# Mutating a minibinder against Actinospica CutA

The target, the divalent cation tolerance protein CutA from Actinospica: MDDCVMIIAGFPSEDDAHSAVHAAVADEAAARARLLGKRLTTWRGPDGRTTEEFEWTAAFETVILKRADVAGLIRRFHGNADTAACASVRNGESDYQTWVHSATGT

The starting 71-residue minibinder: SFSFDDIEKYEDVFDKLISLARRLGVAVELDVPAEYLEEVGEYLKKNPDKDPKEIVEYLKENFGVEKYILN

Computed backbone of the complex, before any changes:
């Protein structure tokens, strides 16, 4: 059974995140995609100063075979590809789902 | 085992992973095996100022983390 993966990414605007979520499900790249909410993000900027900004986090549940499709959507809809970054969690033992495979055509 | 419905439980770990990915380079993805998510979180919490490349090598060696570039 192929592993499932959840991909979590922050987007610079709610519209960007919402578009990515809708496209992922519409394209069958993900079985489910969720807009999780707004979070304050802090990092060190290029001038060495602390930068803070809000991001809109979304989660995409898919199969390993479709990981690249989701990654492409994240990069396309991020609005600033240079800051497009994400975390993902792979689950090698999942009974949740024949549904994930079904919803992604795999 | 880990459930994708428990995402709220791990928000801090995900925030730290995304921050680390941004420090590593452009369009980086950090992929964690679900069984090690808590241990990864603890390591990141204990090593906030460590060099990002050293952090990633430790995570790869000990917790099966993989690094990808988004396309």
């Amino acid at each position: 059974m192929d592993d499932c993966v959840m991909i979590i990414a922050g987007f610079p605007s709610e519209d960007d995140a919402h578009s990515a979520v809708h496209a992922a499900v519409a394209d069958e790249a993900a079985a489910r995609a969720r807009l999780l909410g707004k979070r304050l993000t802090t990092w060190r900027g290029p001038d060495g100063r602390t930068t803070e900004e809000f991001e809109w986090t979304a989660a995409f549940e898919t199969v390993i075979l479709k990981r690249a499709d989701v990654a492409g959507l994240i990069r396309r809809f991020h609005g600033n590809a240079d800051t497009a970054a994400c975390a993902s969690v792979r689950n090698g033992e999942s009974d949740y789902q024949t549904w994930v495979h079904s919803a992604t055509g795999t | 085992s880990f459930s994708f419905d428990d995402i709220e439980k791990y928000e801090d770990v995900f925030d730290k992973l995304i921050s680390l990915a941004r420090r590593l380079g452009v369009a980086v993805e950090l992929d964690v095996p679900a069984e090690y998510l808590e241990e990864v979180g603890e390591y990141l919490k204990k090593n906030p100022d460590k060099d990002p490349k050293e952090i990633v090598e430790y995570l790869k060696e000990n917790f099966g983390v993989e690094k990808y570039i988004l396309n």

In the starting model, binder strand 1 paired with the target strand running from Cys86 to Arg90. Binder helix 1 lay across target Met6, Ile8 and Val89 and formed salt bridges with target Arg39 and Glu55, among others. All structures and binding outcomes here were computed, not measured.

Each mutant was built from the parent sequence, the best binder so far, and its mutations were carried forward only where stated.

## The N-terminus and helix 1

Phe2Met and Phe4Leu were tried together. Phe2 had rested on target Met6 and Val89, and Phe4 on a patch including target Val5, Met6 and Tyr96. The pair appeared inconsequential for predicted binding. Met2 kept target Val89, while Leu4 lay against target Arg32, Arg34 and Glu61, so this end of the binder seemed to tolerate different packing.

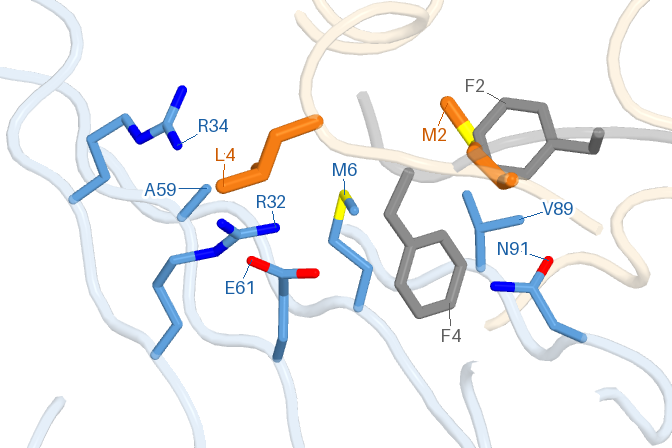
Phe2Met and Phe4Leu near target Met6, Arg34 and Val89, with old side chains gray, new ones orange and target residues blue. The close-ups each come from a single predicted structure, whose polar contacts are dashed; the text follows the consensus of the predictions, so the two can differ.

Ser19Ile came with Leu30Ile. Ser19 had only grazed target Thr42, and Leu30 had made backbone hydrogen bonds to target Cys86 and Ser88. Under these mutations, predicted affinity moved upward, and the mutant became the parent sequence. Ile19 packed against target Thr41 and Trp43, and Ile30 kept the strand pairing. Either the added packing or isoleucine's preference for strands could have helped.

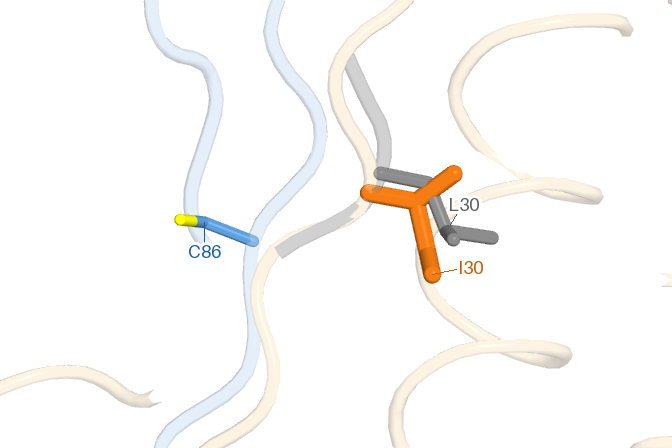
Leu30Ile beside target Cys86.

Ile7Phe was combined with the reversion Ile19Ser. Ile7 had touched target Met6 and Leu36, and Ile19 target Thr41 and Trp43. This was a predicted gain for binding, giving a new parent sequence. Phe7 lay on target Ile8 and Leu36, plausibly filling that greasy surface better. Ser19 now touched target Trp43 and hydrogen-bonded to the backbone of target Arg44, so isoleucine was evidently not required there.

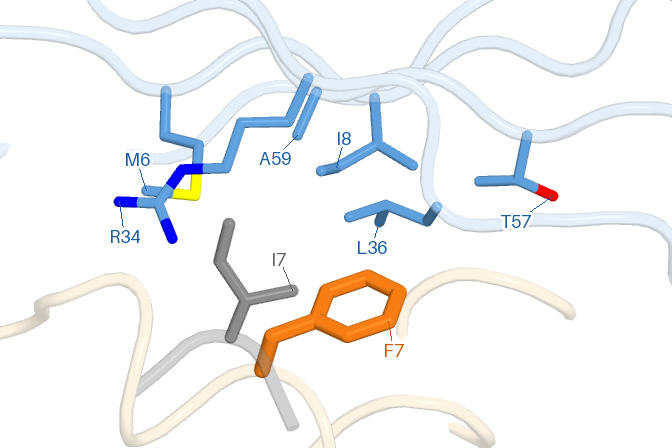
Ile7Phe among target Met6, Ile8 and Leu36.

## Strand 1 and the nonpolar face of helix 1

Val32Asp and Pro48Asp replaced two residues that bonded through their backbones, Val32 to target Ser88 and Arg90, and Pro48 to target Arg44. The pair was expected to weaken the complex greatly. The binder shifted, and neither aspartate held a steady contact. Aspartate is a poor strand former and may have frayed the pairing, though losing the proline could also have mattered.

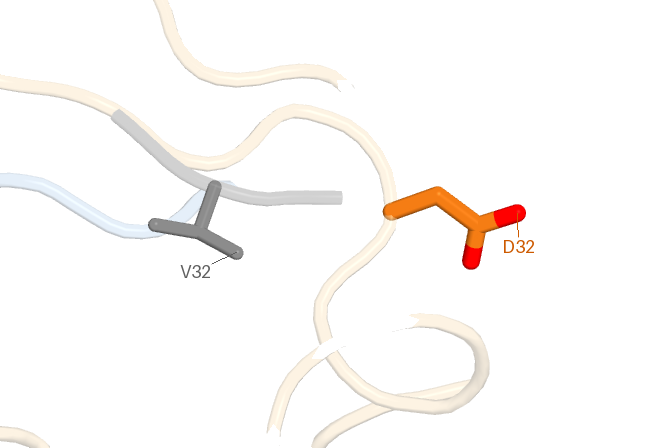
Val32Asp, with the old binder laid onto the new pose.

Phe14Met and Ile18Val changed the middle of helix 1, where Phe14 had covered target Ile8 and Val89, and Ile18 target Ile8 and Cys86. Against the parent sequence, this mutant lost heavily on predicted affinity. Met14 kept both partners and added target Ala87, while Val18 touched target Cys86 and Ala87 but no longer Ile8. The smaller side chains probably filled the interface less snugly.

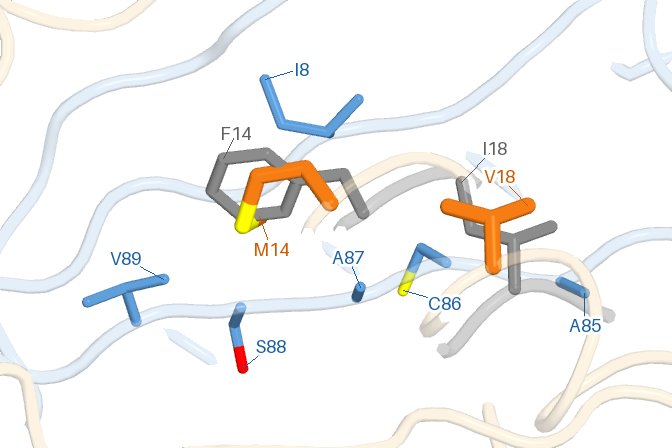
Phe14Met and Ile18Val over target Ile8, Cys86, Ala87 and Val89.

Val28Ile was paired with Ile69Pro. Val28 had bonded to target Cys86 backbone to backbone, and Ile69 had no steady target contact. Following these mutations, the binder was predicted to bind about as strongly as before. Ile28 preserved the pairing, as might be expected of another beta-branched residue, and Pro69 also stayed clear of the target.

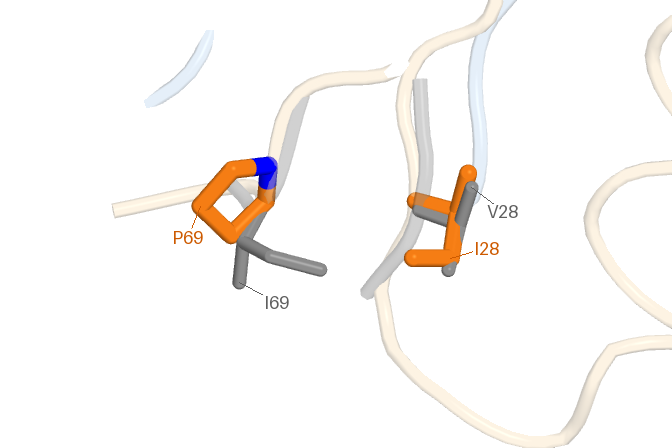
Val28Ile and Ile69Pro on the binder.

Leu17Phe came with Glu29Asp. Leu17 had sat on target Ala87, while Glu29 had formed a salt bridge with target Arg67 and a hydrogen bond with target Ser88. The combination appeared severely detrimental to predicted binding. Asp29 still bonded to target Ser88 but fell short of Arg67, which paired with binder Asp31 instead. Phe17 found no new partner, so both a short acid and an oversized ring were plausible causes.

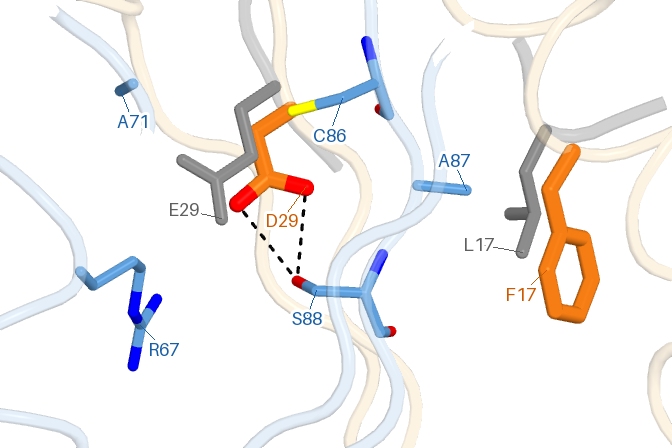
Leu17Phe and Glu29Asp near target Arg67, Ala87 and Ser88.

## Helix 1 and the neighborhood of target Trp43

Ala21Leu and Arg22Asp altered adjacent residues. Ala21 had brushed target Ala85 and Cys86. Arg22 had packed against target Trp43, paired with target Glu55 and bonded to the backbone of target Thr83. Under these mutations, modeled affinity moved sharply downward. The binder shifted, with Leu21 against target Ala85 to Ala87, and Asp22 bonded to target Thr41 but close to Glu55. Swapping attraction for repulsion likely hurt, and the leucine may have acted as a wedge.

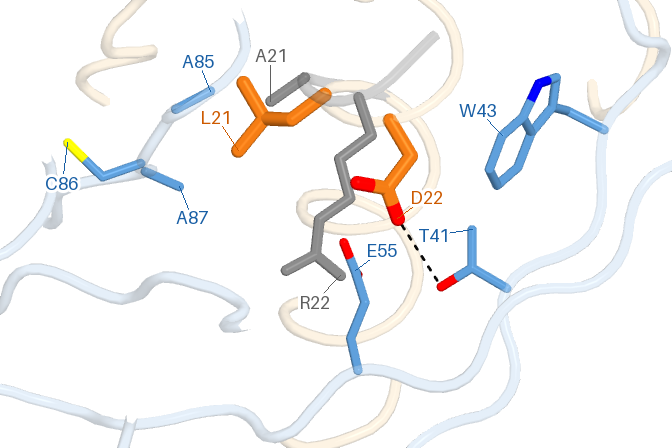
Ala21Leu and Arg22Asp near target Trp43, Glu55 and Cys86, with the old binder laid onto the new pose.

Asp15Pro and Leu17Met replaced a salt bridge partner of target Arg39 and the leucine on target Ala87. This was a predicted loss for binding. Met17 still reached target Ala87, but Pro15 made no steady contact. Besides removing the charge, proline lacks the backbone NH that a helix needs, so it may have distorted helix 1.

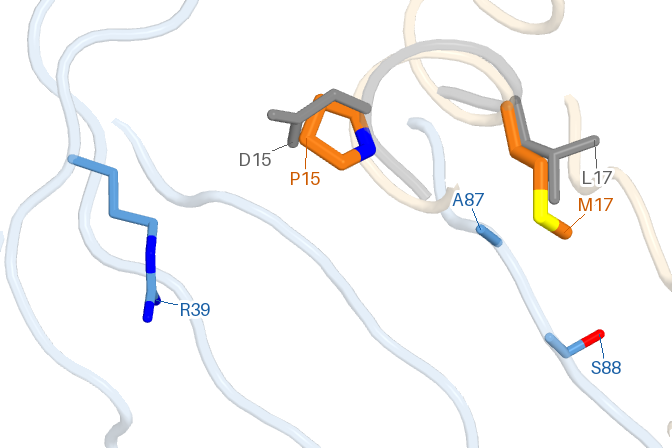
Asp15Pro and Leu17Met near target Arg39 and Ala87.

Leu37Met was tried with Asp49Tyr. Leu37, in helix 2, had touched target Val89, and Asp49, in a loop, had formed a salt bridge with target Arg44. The mutations were expected to weaken the complex. Met37 kept its contact, whereas Tyr49 only skimmed the arginine, and binder Ser19 lost its hold on target Trp43 and Arg44. The missing acid was a likely contributor.

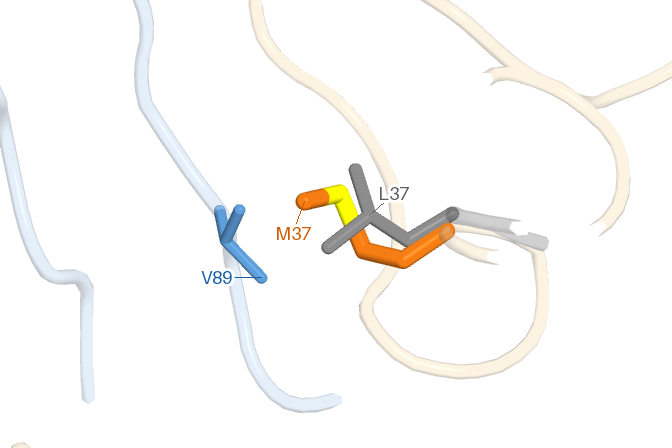
Leu37Met beside target Val89.

Ser19Trp and Pro48Tyr put aromatics at two positions that had hydrogen-bonded to target Arg44, with Ser19 also touching target Trp43. This mutant lost to the parent sequence on predicted affinity. Trp19 lay against target Trp43 and Tyr48 against target Arg44, but both hydrogen bonds disappeared. Ring packing apparently did not make up for the disturbance at this edge.

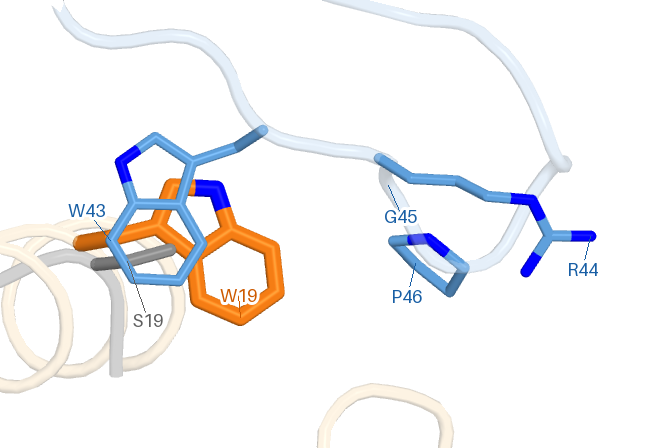
Ser19Trp beside target Trp43 and Arg44.

Phe14Asn and Asp49Gln removed the ring on target Ile8 and Val89 and the acid facing target Arg44. The binder was then predicted to bind far more weakly. No reliable bound arrangement emerged, so the new contacts could not be read. A small polar residue would suit that hydrophobic patch poorly, although the salt bridge was given up too.

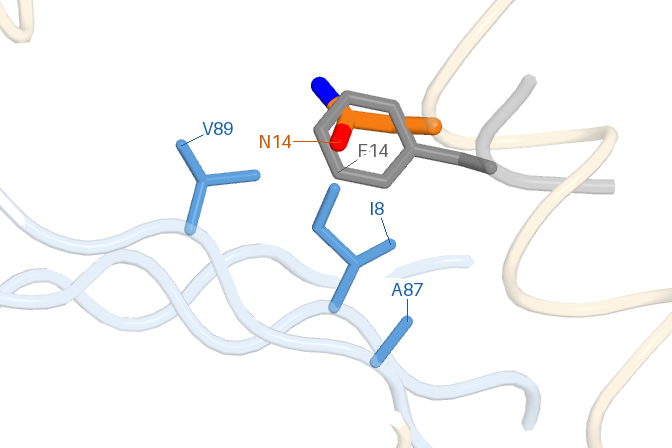
Phe14Asn near target Ile8, Ala87 and Val89.

## The strand edge and its flanks

Phe2Asn came with Asp31Gln. Phe2 had rested on target Met6 and Val89, while Asp31 had bonded to target Ser88 and formed a salt bridge with target Arg90. The pair appeared beneficial to predicted binding and was adopted into the parent sequence. Asn2 lay against target Tyr96, and Gln31 packed along target Ser88 and Arg90, hydrogen-bonding to the latter. Binder Phe7 and Phe14 gained target Thr57 and Met6, respectively. Glutamine's reach and better fit to a strand may have outweighed the lost charge.

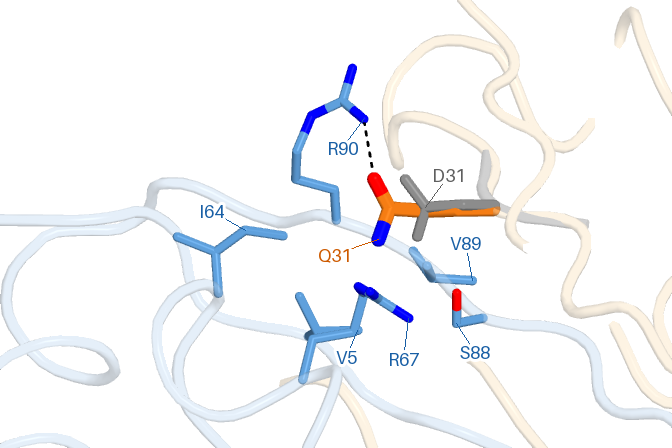
Asp31Gln near target Arg67, Ser88 and Arg90.

Ser19Gln was paired with Val28Asp. Ser19 had contacted target Trp43 and Arg44, and Val28 had paired with target Cys86. Under these mutations, computed affinity moved steeply downward. Gln19 stayed on target Trp43 and bonded to the backbone of target Thr42, while Asp28 kept the pairing. These contacts did not explain so large a drop. Since position 28 had tolerated isoleucine, it may need a nonpolar, strand-forming residue to support the binder's fold.

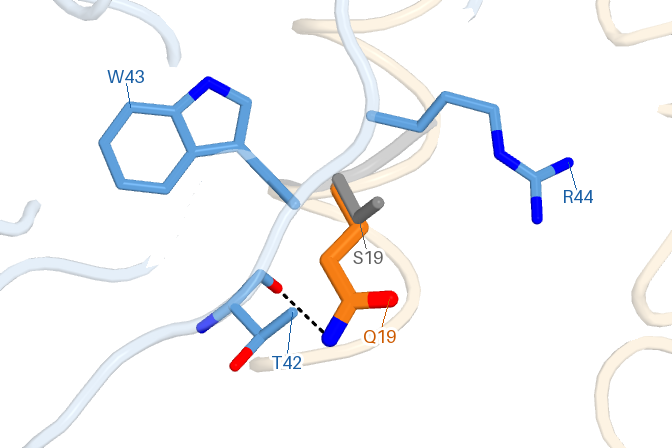
Ser19Gln near target Thr42, Trp43 and Arg44.

Ile30Phe came with Leu70Asp. Ile30 had paired with target Cys86 and Ser88, and Leu70, near the C-terminus, had nestled against target Ala71, Arg75, Ala85 and Cys86. This was a loss for modeled binding. Phe30 kept the backbone bonds. Asp70 gained a salt bridge with target Arg67 but left target Ala85 and Cys86, perhaps a poor trade, and the ring at position 30 may also have fitted badly.

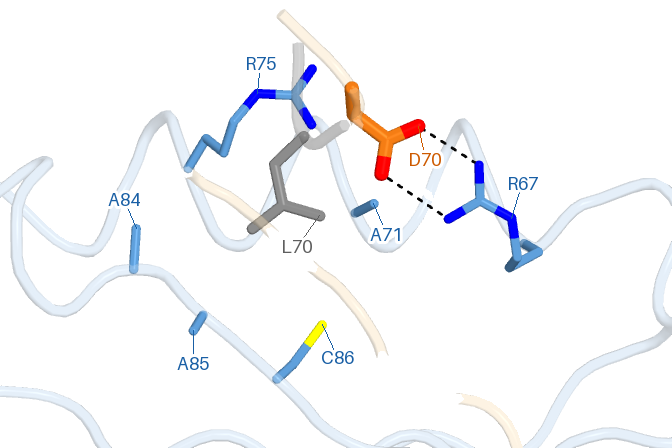
Leu70Asp among target Arg67, Ala71, Arg75 and Cys86.

Arg23Met and Gln31Arg moved a positive charge from helix 1 to strand 1. Arg23 had lain against the like-charged target Arg44, and Gln31 against target Ser88 and Arg90. The pair was expected to weaken the complex substantially. Met23 touched target Trp43, while Arg31 came close to target Arg67 and still lay along Arg90. Repulsion from those arginines probably outweighed any relief at position 23.

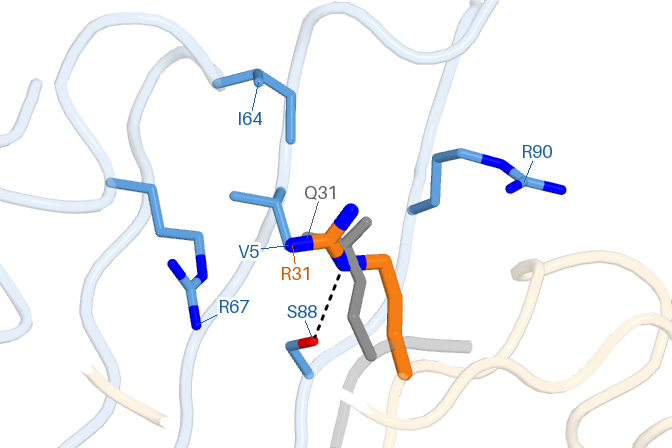
Gln31Arg near target Arg67, Ser88 and Arg90.

The reversion Gln31Asp was tried with Pro48Lys. Gln31 had hydrogen-bonded to target Arg90, and the backbone of Pro48 to target Arg44. Against the parent sequence, the mutant lost on predicted affinity. Asp31 restored the salt bridge with target Arg90, and Lys48 kept the backbone bond. That fitted a preference for glutamine at position 31, but a lysine near target Arg44, or a floppier loop, could also have been responsible.

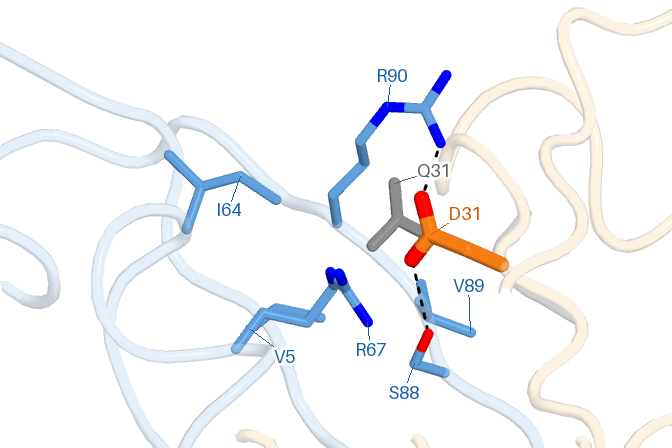
Gln31Asp near target Ser88 and Arg90.

Arg22Lys came with Val26Gly. Arg22 had engaged target Trp43, Glu55 and Thr83, whereas Val26 had no steady contact. Following these mutations, the binder was predicted to bind more weakly. Lys22 kept those partners and added a salt bridge with target Glu53, and Gly26 grazed the target around Asp82. Binder Ile18 slipped off target Ile8, but the contacts offered no clear cause. Glycine may have loosened the turn into strand 1.

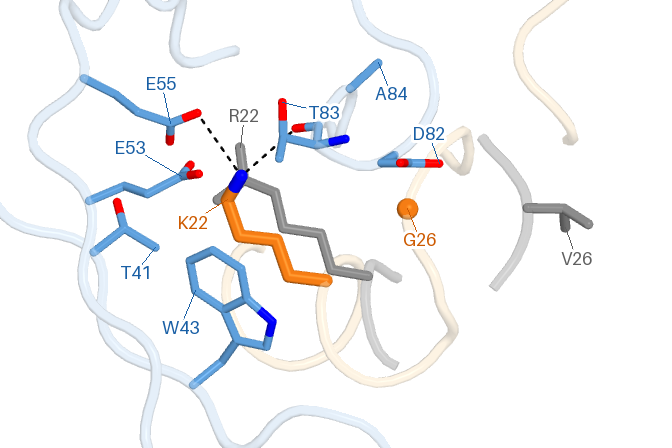
Arg22Lys and Val26Gly near target Trp43, Glu53, Glu55 and Asp82.

## The interface as a whole

The best design carried Phe2Asn, Ile7Phe, Leu30Ile and Asp31Gln. It had a confidently modeled interface and was predicted to bind far better than the start.

Its sequence: SNSFDDFEKYEDVFDKLISLARRLGVAVEIQVPAEYLEEVGEYLKKNPDKDPKEIVEYLKENFGVEKYILN

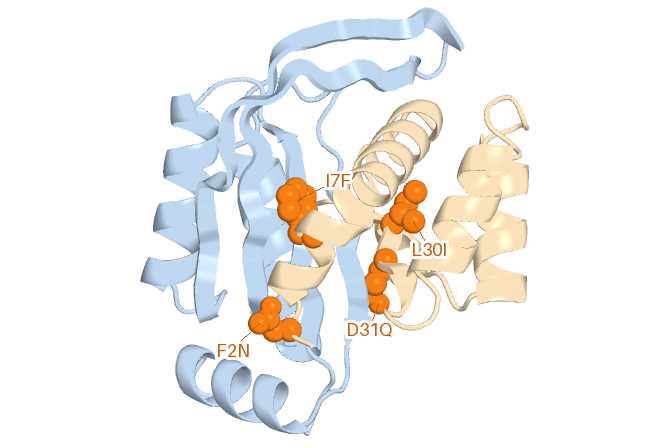
The final complex, with the target pale blue, the binder pale orange and side chains that differ from the start as orange spheres.

Because mutations came in pairs, preferences at single positions remained inferences. The predictions favored a binder strand, residues 28 to 32, paired with target Cys86 to Arg90, with valine or isoleucine at 28, 30 and 32. Between those, they favored long polar side chains: Glu29 reaching target Arg67, and Gln31 along target Arg90.

They also favored a well-filled hydrophobic face, with binder Phe7, Phe14, Leu17 and Ile18 over target Met6, Ile8, Leu36, Ala87 and Val89, and binder Leu70 on target Ala85 and Cys86. At the rim, they favored binder acids at 15 and 49 for target Arg39 and Arg44, and binder Arg22 for target Glu55. Binder Ser19 and Pro48 suited the edge by target Arg44, while positions 2, 4 and 69 looked more forgiving.

The predictions argued against aspartate at the nonpolar positions of binder strand 1, smaller or polar residues at 14 and 18, proline within helix 1, and new like charges facing target Glu55 or Arg67.